# A nanobody against a bacterial CdiI immunity protein

The surface this nanobody covers is built from helices and adjoining loops, with exposed hydrophobic side chains set among acidic ones. It belongs to a bacterial CdiI immunity protein domain-containing protein, and the sequence used may be just one domain of it. All structures and binding outcomes here are computed, and none is measured.

Target sequence: MGLLYPTMRRELFEYLEWLSRAPSPSSEKDQEMVDHVVHFFFDDTGLADDPLRAVGAFLYDRQEAVAVARVVAEIDQILLRYGTERPNRFYLQAPEWAELTRLAGDTYRRLVTSDTALEES

Starting nanobody: QVQLQESGGGLVQPGGSLRLSCAASGSTSKFYIMGWYRQAPGKQRELVAAITSSGITLYADSVKGRFTISRDNAKNTVYLQMNSLKPEDTAVYYCTATILSTLRLYWGQGTQVTVSS

Predicted starting complex, target first:
């Protein structure tokens, strides 16, 4: 809907929704998703470098970019605190993961609100 | 192959300053976390400071307020500005970097910092 890469926006929704769920540390699928999340935000999209570059591409405005930046910052904090070489279940069990879950949920809802507002205009 | 080249070590008087640099190369994947560890004789290696590609930093309590980590993403280079140096900062300082694709940690060969009383 006026974004250059609407498929990327759908993928962002999927990662935010997964992050917003309570983690299942013993699940191999959840453990694999940790890698996918890091690659999505830090490699595939460049959101970790500068989410403002995604405005017009798959984010609508600065408010969405700021919300994404908070999610990225929490992932950064977890990986800095514990290092990057722990088994993925370790990160899912870390107390700081709960804040990531909350931030992801808040961000997801913001994106939904933006999509809903555009559909009504 | 991943290569980390440290520079900037040396001998300095207490209260002095040094700036360490480390250039990373040899990877097609981005360098994610870059940082510095140190090891004094007879002691275990300890984290000094680290910085992510997005600029989030972490410091050991013993260096907070005296050391500043920064990086230049275009040059794949990390810096450690070390001010108000103390004899207990004497150590070999090792550059580290992770590659985003594997999240594996790579180490430089180290540079000696000596703070003589």
């Amino acid at each position: 809907m006026g974004l250059l890469y609407p498929t990327m926006r759908r993928e962002l929704f999927e990662y935010l929704e997964w992050l917003s769920r309570a983690p299942s540390p013993s699940s191999e699928k959840d453990q694999e998703m940790v890698d996918h999340v890091v690659h999505f935000f830090f490699d595939d999209t460049g959101l970790a470098d500068d989410p403002l570059r995604a405005v017009g591409a798959f984010l609508y405005d600065r408010q969405e970019a700021v919300a994404v930046a908070r999610v990225v910052a929490e992932i950064d904090q977890i990986l800095l605190r514990y290092g990057t070489e722990r088994p993925n279940r370790f990160y899912l069990q870390a107390p700081e993961w709960a804040e990531l879950t909350r931030l992801a949920g808040d961000t997801y809802r913001r994106l939904v609100t933006s999509d809903t507002a555009l559909e009504e205009s | 192959q991943v290569q980390l080249q440290e520079s900037g070590g040396g001998l300095v008087q207490p209260g002095g300053s040094l700036r360490l640099s480390c250039a990373a190369s040899g990877s097609t994947s981005k360098f994610y976390i870059m940082g510095w560890y140190r090891q004094a004789p007879g002691k275990q290696r300890e984290l000094v400071a680290a910085i992510t590609s997005s600029g989030i930093t972490l410091y050991a309590d013993s260096v907070k307020g005296r050391f500043t980590i920064s990086r230049d993403n275009a040059k794949n280079t990390v810096y450690l500005q070390m001010n108000s140096l103390k004899p207990e900062d004497t150590a070999v300082y090792y550059c580290t970097a992770t590659i985003l694709s594997t999240l594996r940690l790579y180490w430089g060969q180290g540079t000696q910092v000596t703070v003589s009383s």

Residues are numbered sequentially along each chain, without an antibody numbering scheme. Each variant is made from, and compared with, the template, meaning the best design so far.

In the starting model, the binder's CDR2 lies against the helix carrying the target's Asp76 and Leu80. CDR3 reaches the target's Phe42, Asp43, Thr84 and Glu85. CDR1 spans the target's Asp49, Phe42, Asp76, Leu79, Leu80 and Thr84.

## The Leu80 helix and its surroundings

Binding to the target under L58N is predicted to be severely impaired. The binder's Leu58, in CDR2, rests against the target's Leu80, and with asparagine there the model cannot place the binder reliably. A shorter, polar amide is probably a poor cover for an exposed leucine. The starting design remains the template.

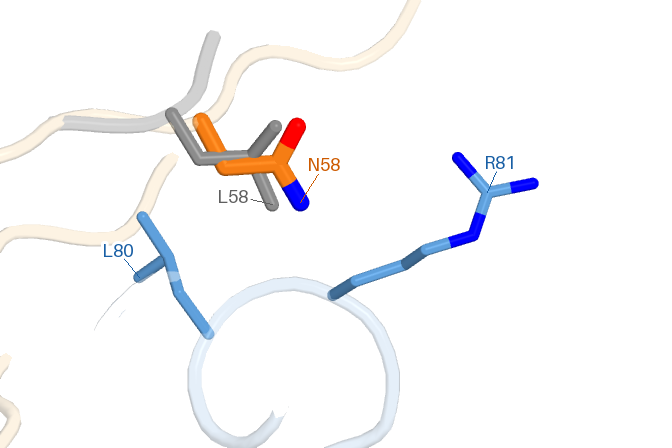
L58N beside the target's Leu80 and Arg81, with the old side chain in gray, the new one in orange and target residues in blue. The close-ups each come from a single predicted structure, whose polar contacts are dashed; the text follows the consensus of the predictions, so the two can differ.

The variant combining Y32M and L100R is expected to lose much of its affinity. In CDR1, the binder's Tyr32 lies against the target's Phe42, Leu79 and Thr84 and hydrogen-bonds to Asp76, while Leu100 in CDR3 touches the target's Phe42 and Asp43. The variant has no dependable bound arrangement. Methionine lacks the ring and hydroxyl, and arginine brings a charge next to Phe42, so either could be responsible. Neither is kept.

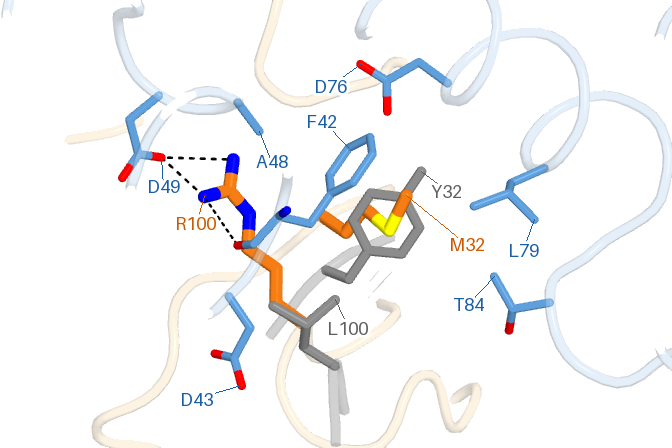
Y32M and L100R among target residues including Phe42, Asp43, Asp76 and Leu79.

When introduced into this binder, A50I sharply weakens predicted binding. The binder's Ala50, in CDR2, only grazes the target's Leu80. Isoleucine might seem a natural partner for that leucine, but the resulting complex is too uncertain to interpret. There may be no room for a branched side chain here, and alanine stays.

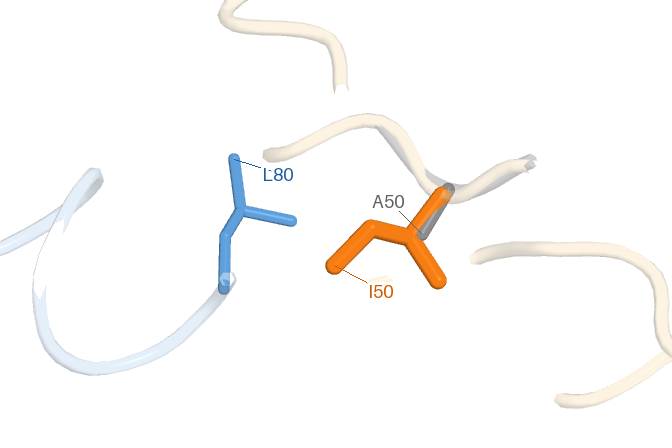
A50I near the target's Leu80, with the variant superimposed on the earlier design's pose.

Carrying S54D, the binder forms a modelled interaction far weaker than the template's. Its Ser54, in CDR2, hydrogen-bonds to the target's Asp76, whereas the aspartate variant finds no convincing position on the target. Exchanging a hydrogen-bond donor for a carboxylate probably sets negative charges against each other. The replacement is dropped.

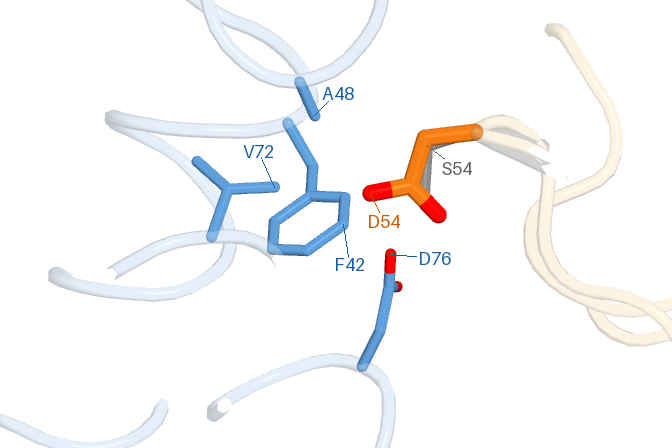
S54D superimposed on the earlier design's pose, with the target's Phe42, Ala48, Val72 and Asp76.

Binding under R104N is computed to be impaired. The binder's Arg104, in CDR3, makes only glancing contact with the target's Glu85, yet the variant's placement is uncertain. So little contact does not explain the result, although losing a positive charge near an acidic surface may contribute. Arginine is retained.

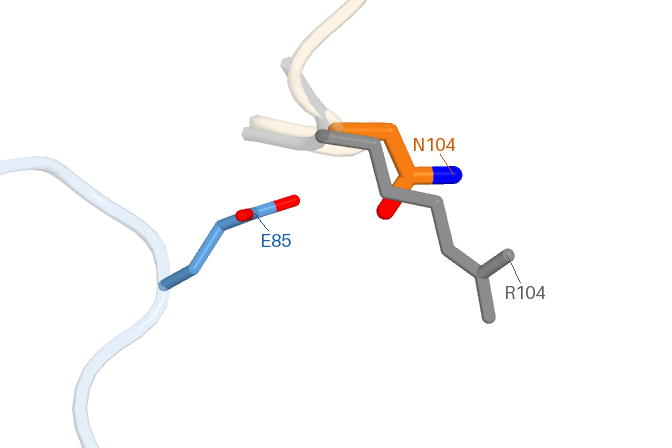
R104N next to the target's Glu85.

The T52D and S53V variant is predicted to suffer a large loss of affinity. Within CDR2, the binder's Thr52 sits against the target's Asp76 and Leu80, and Ser53 just brushes the target's Phe42. No trustworthy complex emerges with the pair. A carboxylate between an aspartate and a leucine would suit neither neighbour, but valine's share cannot be separated out. The template is unchanged.

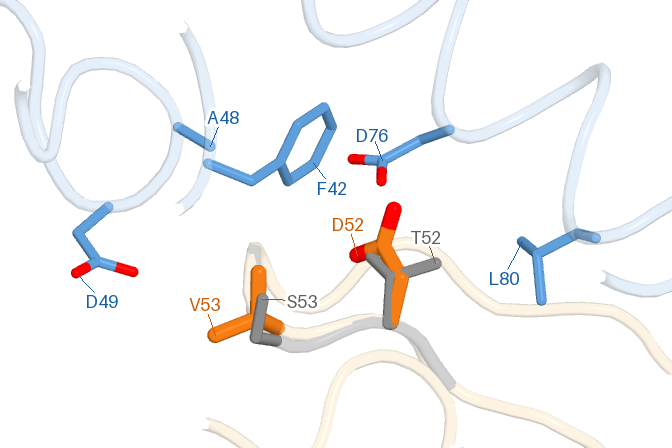
T52D and S53V superimposed on the earlier design's pose, near the target's Phe42, Asp76 and Leu80.

## CDR3 and the Phe42 patch

Introduced into the binder, L100Y improves predicted binding. Where the binder's Leu100 touched the target's Phe42 and Asp43, Tyr100 keeps Phe42 and extends to Ala48 and Asp49. A ring with a polar tip plausibly suits a spot where hydrophobic surface meets an acidic loop.

The whole binder also shifts. Its Tyr32 now leans on the target's Asp76, its Leu58 on Arg81 and its Leu103 on Phe42. In exchange, Tyr32 leaves the target's Thr84, and the binder's Thr52 and Ser54 lose their respective contact and hydrogen bond with Asp76. The benefit may therefore come partly from the new seating. This variant becomes the template.

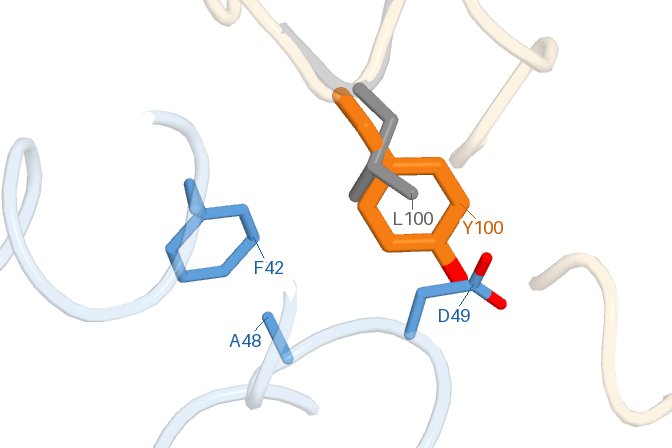
L100Y with the target's Phe42, Ala48 and Asp49, the old binder superimposed on the new pose.

With L103F, the binder's computed interaction is much weaker than the template's. Leu103, in CDR3, lies against the target's Phe42 and Thr84 and makes a backbone hydrogen bond to Thr84. Phenylalanine keeps all of this and adds the target's Val38 and Leu79. The binder's Thr52 and Ser54 also recover their links to Asp76, and its Ile56 meets the target's Ala73.

However, the binder's Leu58 parts from the target's Arg81, Tyr100 from Ala48, and Leu105 no longer rests against Glu85. The larger ring may gain its local contacts by disturbing the fit elsewhere. Leucine stays.

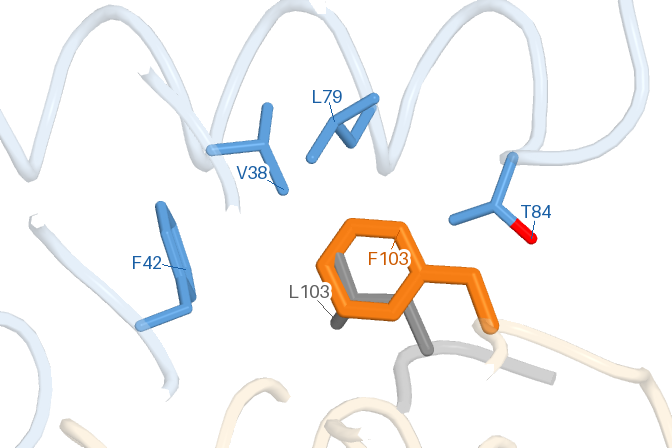
L103F among the target's Val38, Phe42, Leu79 and Thr84.

Binding under Y100N together with S101K is predicted to be greatly impaired. The binder's Tyr100 covers the target's Phe42, Ala48 and Asp49, while its Ser101 skims Phe42 and Asp43. The model cannot settle on a complex for this variant. Losing the ring is a likely cause, though the long, charged lysine could also fit badly. Both are discarded.

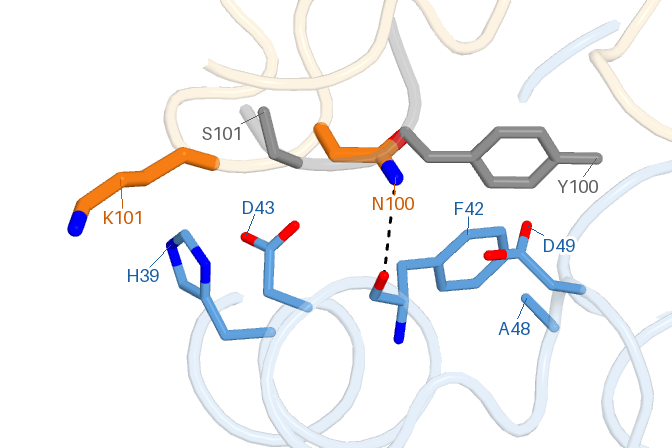
Y100N and S101K with the target's His39, Phe42, Asp43, Ala48 and Asp49.

## From Asp76 to the Thr84 loop

The T52S variant is expected to lose a great deal of affinity. In this template the binder's Thr52 contacts the target's Leu80, and with serine the binding arrangement is unresolved. Serine keeps the hydroxyl but lacks the methyl group, which suggests that the nonpolar, branched part of threonine is what matters. The replacement is not adopted.

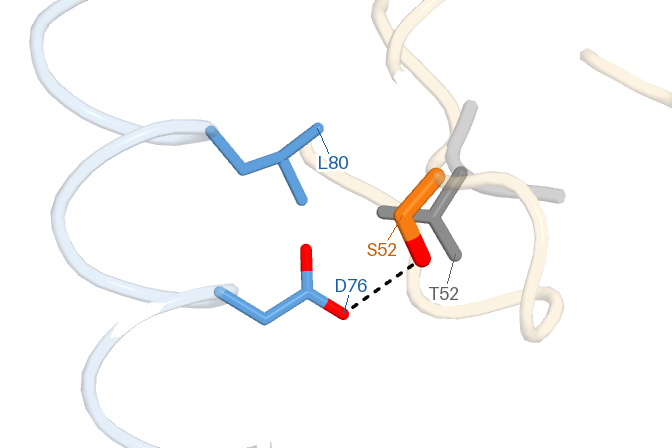
T52S beside the target's Asp76 and Leu80.

Introduced together, I56S and L105I improve modelled binding. In CDR2, the binder's Ile56 rested on the target's Leu80, and Ser56 only grazes Leu80 and Gln77. In CDR3, Ile105 keeps Leu105's side-chain contact and backbone hydrogen bond with the target's Glu85. The binder's Thr52 also regains contact with Asp76. A smaller residue at 56 may let CDR2 settle closer, but the contacts offer no clear explanation and neither replacement is tested alone. Both enter the template.

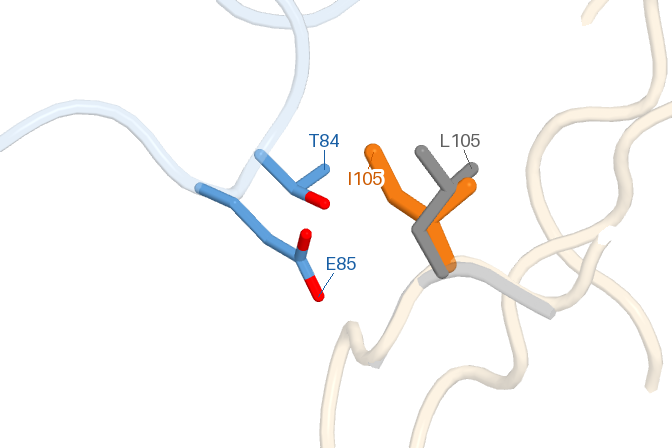
L105I, from the paired variant, beside the target's Thr84 and Glu85.

Carrying L103F in this new background, the binder is predicted to interact more weakly than the template does. Its Leu103 by now touches the target's Val38 as well as Phe42 and Thr84. Phenylalanine adds Leu79 and keeps the backbone bond to Thr84, while the binder's Ser54 and Ser56 gain hydrogen bonds to the target's Asp76, with Ser56 also pressing against it.

The cost falls on the target's Ala48 and Asp49: the binder's Tyr100 loses both, and its Lys30 no longer lies closely against Asp49. As before, the ring appears to favour the Asp76 side at the expense of this loop. Leucine is again retained.

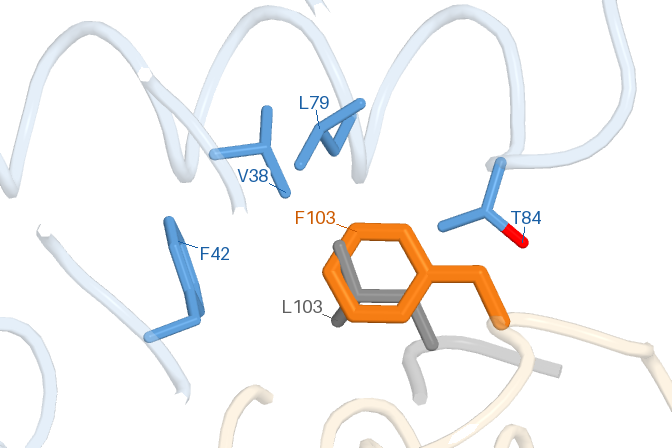
L103F in the updated template, with the target's Val38, Phe42, Leu79 and Thr84.

Binding under Y32R plus L103P is computed to be heavily impaired. The binder's Tyr32 contacts the target's Phe42, Leu79 and Asp76, hydrogen-bonding to that aspartate, and its Leu103 covers Val38, Phe42 and Thr84. The variant yields no credible docked structure. Arginine would put a charge against hydrophobic residues, while proline shortens the side chain, constrains CDR3 and has no backbone NH to donate. Either could do the damage, and neither is kept.

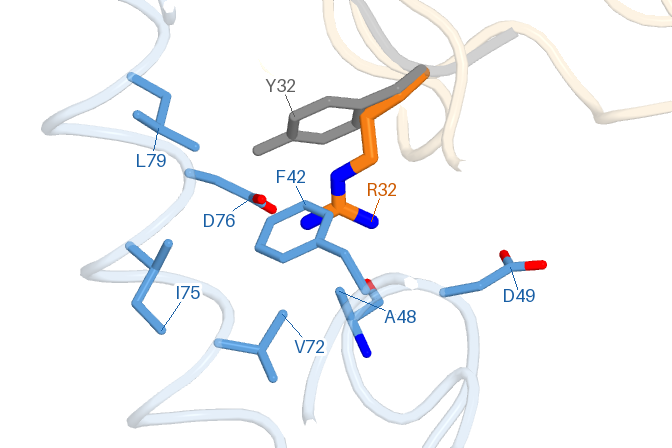
Y32R, from the paired variant superimposed on the earlier design's pose, among target residues including Phe42, Asp76 and Leu79.

The T57Y variant is predicted to gain affinity. The binder's Thr57, in CDR2, is only marginally in touch with the target's Leu80, and Tyr57 is similarly peripheral to Leu80 and Gln77. These contacts do not account for the gain, which might reflect an effect on the loop's own shape. Tyr57 joins the template.

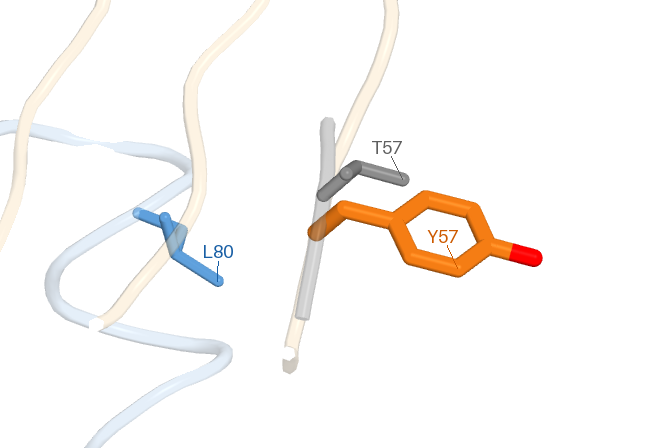
T57Y near the target's Leu80.

## The acidic rim and the hydrophobic centre

When placed in this binder, K30Y strongly impairs predicted binding. The binder's Lys30, in CDR1, lies against the target's Asp49 and forms a salt bridge with it. Tyr30 holds no steady contact with the target, and a new contact between the binder's Ser56 and the target's Asp76 does not compensate. The charge pair probably secures this edge of the interface, so lysine stays.

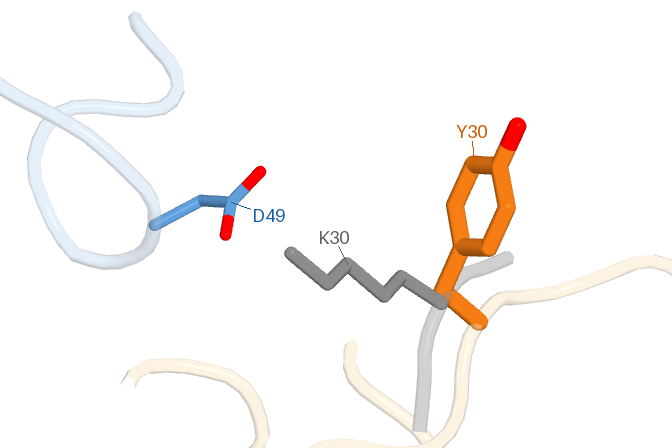
K30Y beside the target's Asp49.

Carrying T52V and S101N, the binder forms a stronger modelled interaction than the template. Its Val52 touches the target's Asp76 and Leu80 just as threonine did. Its Asn101 sits firmly against the target's Asp43, where serine only skimmed Asp43 and Phe42. Valine preserves threonine's branched shape with more nonpolar surface, consistent with the serine and aspartate results at 52, and asparagine offers a longer polar reach. The credit cannot be divided, and both are carried forward.

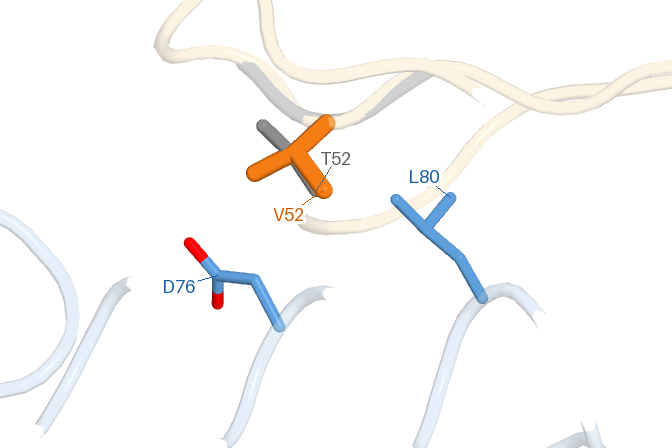
T52V, from the paired variant, against the target's Asp76 and Leu80.

Binding under Y100P is expected to be drastically impaired. The binder's Tyr100 spans the target's Phe42, Ala48 and Asp49, and with proline the complex is poorly defined. Proline cannot reach across that surface and may also distort CDR3. Tyrosine remains.

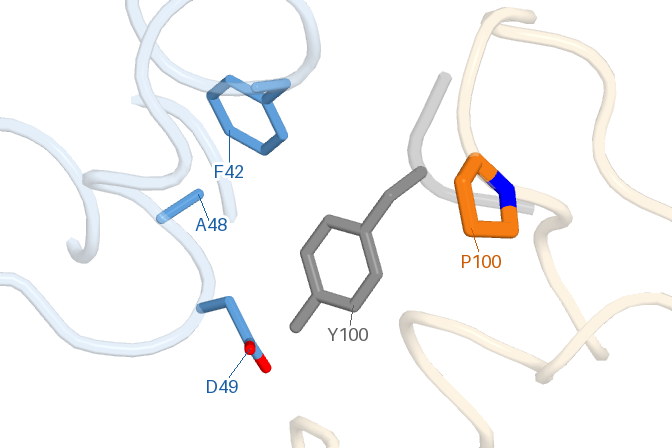
Y100P with the target's Phe42, Ala48 and Asp49.

The L103E variant is predicted to lose affinity by a wide margin. The binder's Glu103 keeps the backbone hydrogen bond to the target's Thr84, but gives up leucine's side-chain contacts with Val38, Phe42 and Thr84 and brings its charge close to the target's Asp35. The binder's Tyr100 also leaves Ala48 and Asp49, and its Lys30 loosens against Asp49. Lost hydrophobic contact and charge repulsion probably both contribute. The template stands.

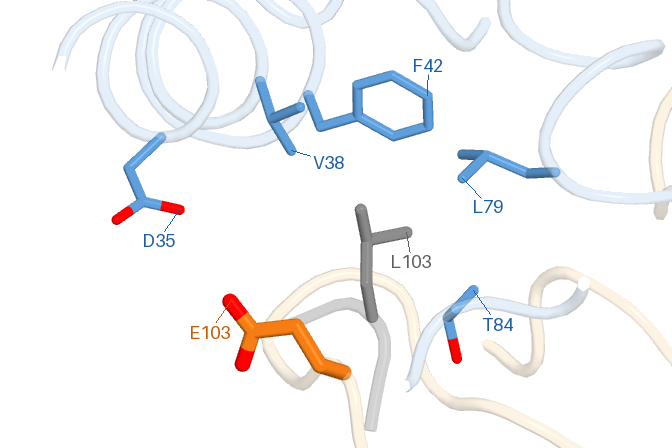
L103E with the target's Asp35, Val38, Phe42, Leu79 and Thr84.

Introduced as a pair, Y32F and L103W greatly weaken computed binding. Phenylalanine removes the hydroxyl available to the binder's Tyr32 for bonding to the target's Asp76. Tryptophan puts a much larger group where the binder's Leu103 meets the target's Val38, Phe42 and Thr84. No reliable placement results. Excess bulk at 103 would agree with the L103F variants, but the missing hydroxyl may matter too. Neither is adopted.

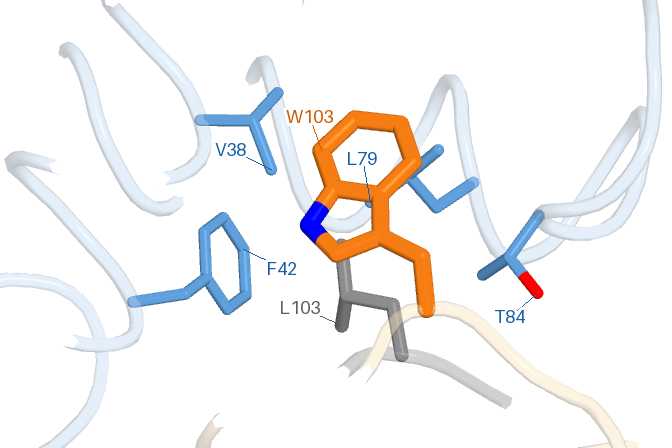
L103W, from the paired variant superimposed on the earlier design's pose, with the target's Val38, Phe42, Leu79 and Thr84.

## The interface as a whole

The best design carries T52V, I56S, T57Y, L100Y, S101N and L105I. It is predicted to bind far better than the starting nanobody, and its interface is modelled with confidence.

Final nanobody: QVQLQESGGGLVQPGGSLRLSCAASGSTSKFYIMGWYRQAPGKQRELVAAIVSSGSYLYADSVKGRFTISRDNAKNTVYLQMNSLKPEDTAVYYCTATIYNTLRIYWGQGTQVTVSS

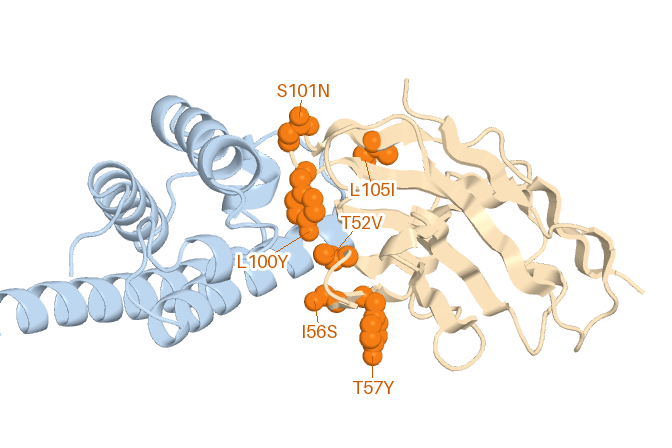
The final complex, with the target in pale blue, the binder in pale orange and side chains that differ from the start as orange spheres.

The predictions favor close-fitting hydrophobic cover for the target's Val38, Phe42, Leu79 and Leu80. On the binder, that means tyrosine at 100, reaching from Phe42 to the Ala48 and Asp49 loop, and leucine at 103, with its backbone bonded to Thr84. Around Leu80, they favor leucine at 58, a small branched residue at 52 and a small one at 50, alongside the untested Ile33. The binder's Tyr32 links Phe42 and Leu79 to Asp76 and appears worth keeping, although it is only ever replaced in pairs.

At the acidic rim, the models favor the binder's Lys30 opposite Asp49 and, less explicably, Arg104. Asn101 against the target's Asp43, Ile105 against Glu85, and Ser56 all belong to improved variants without individual proof, while Tyr57 helps for reasons that remain unclear.

The predictions disfavor acidic side chains near the target's Asp76 or Asp35, extra bulk at binder positions 50 and 103, and smaller polar residues at 52 and 58. They also disfavor giving up the ring at 100 or the lysine at 30. Added contacts around the target's Asp76 do not make up for a looser hold on its Ala48 and Asp49 loop.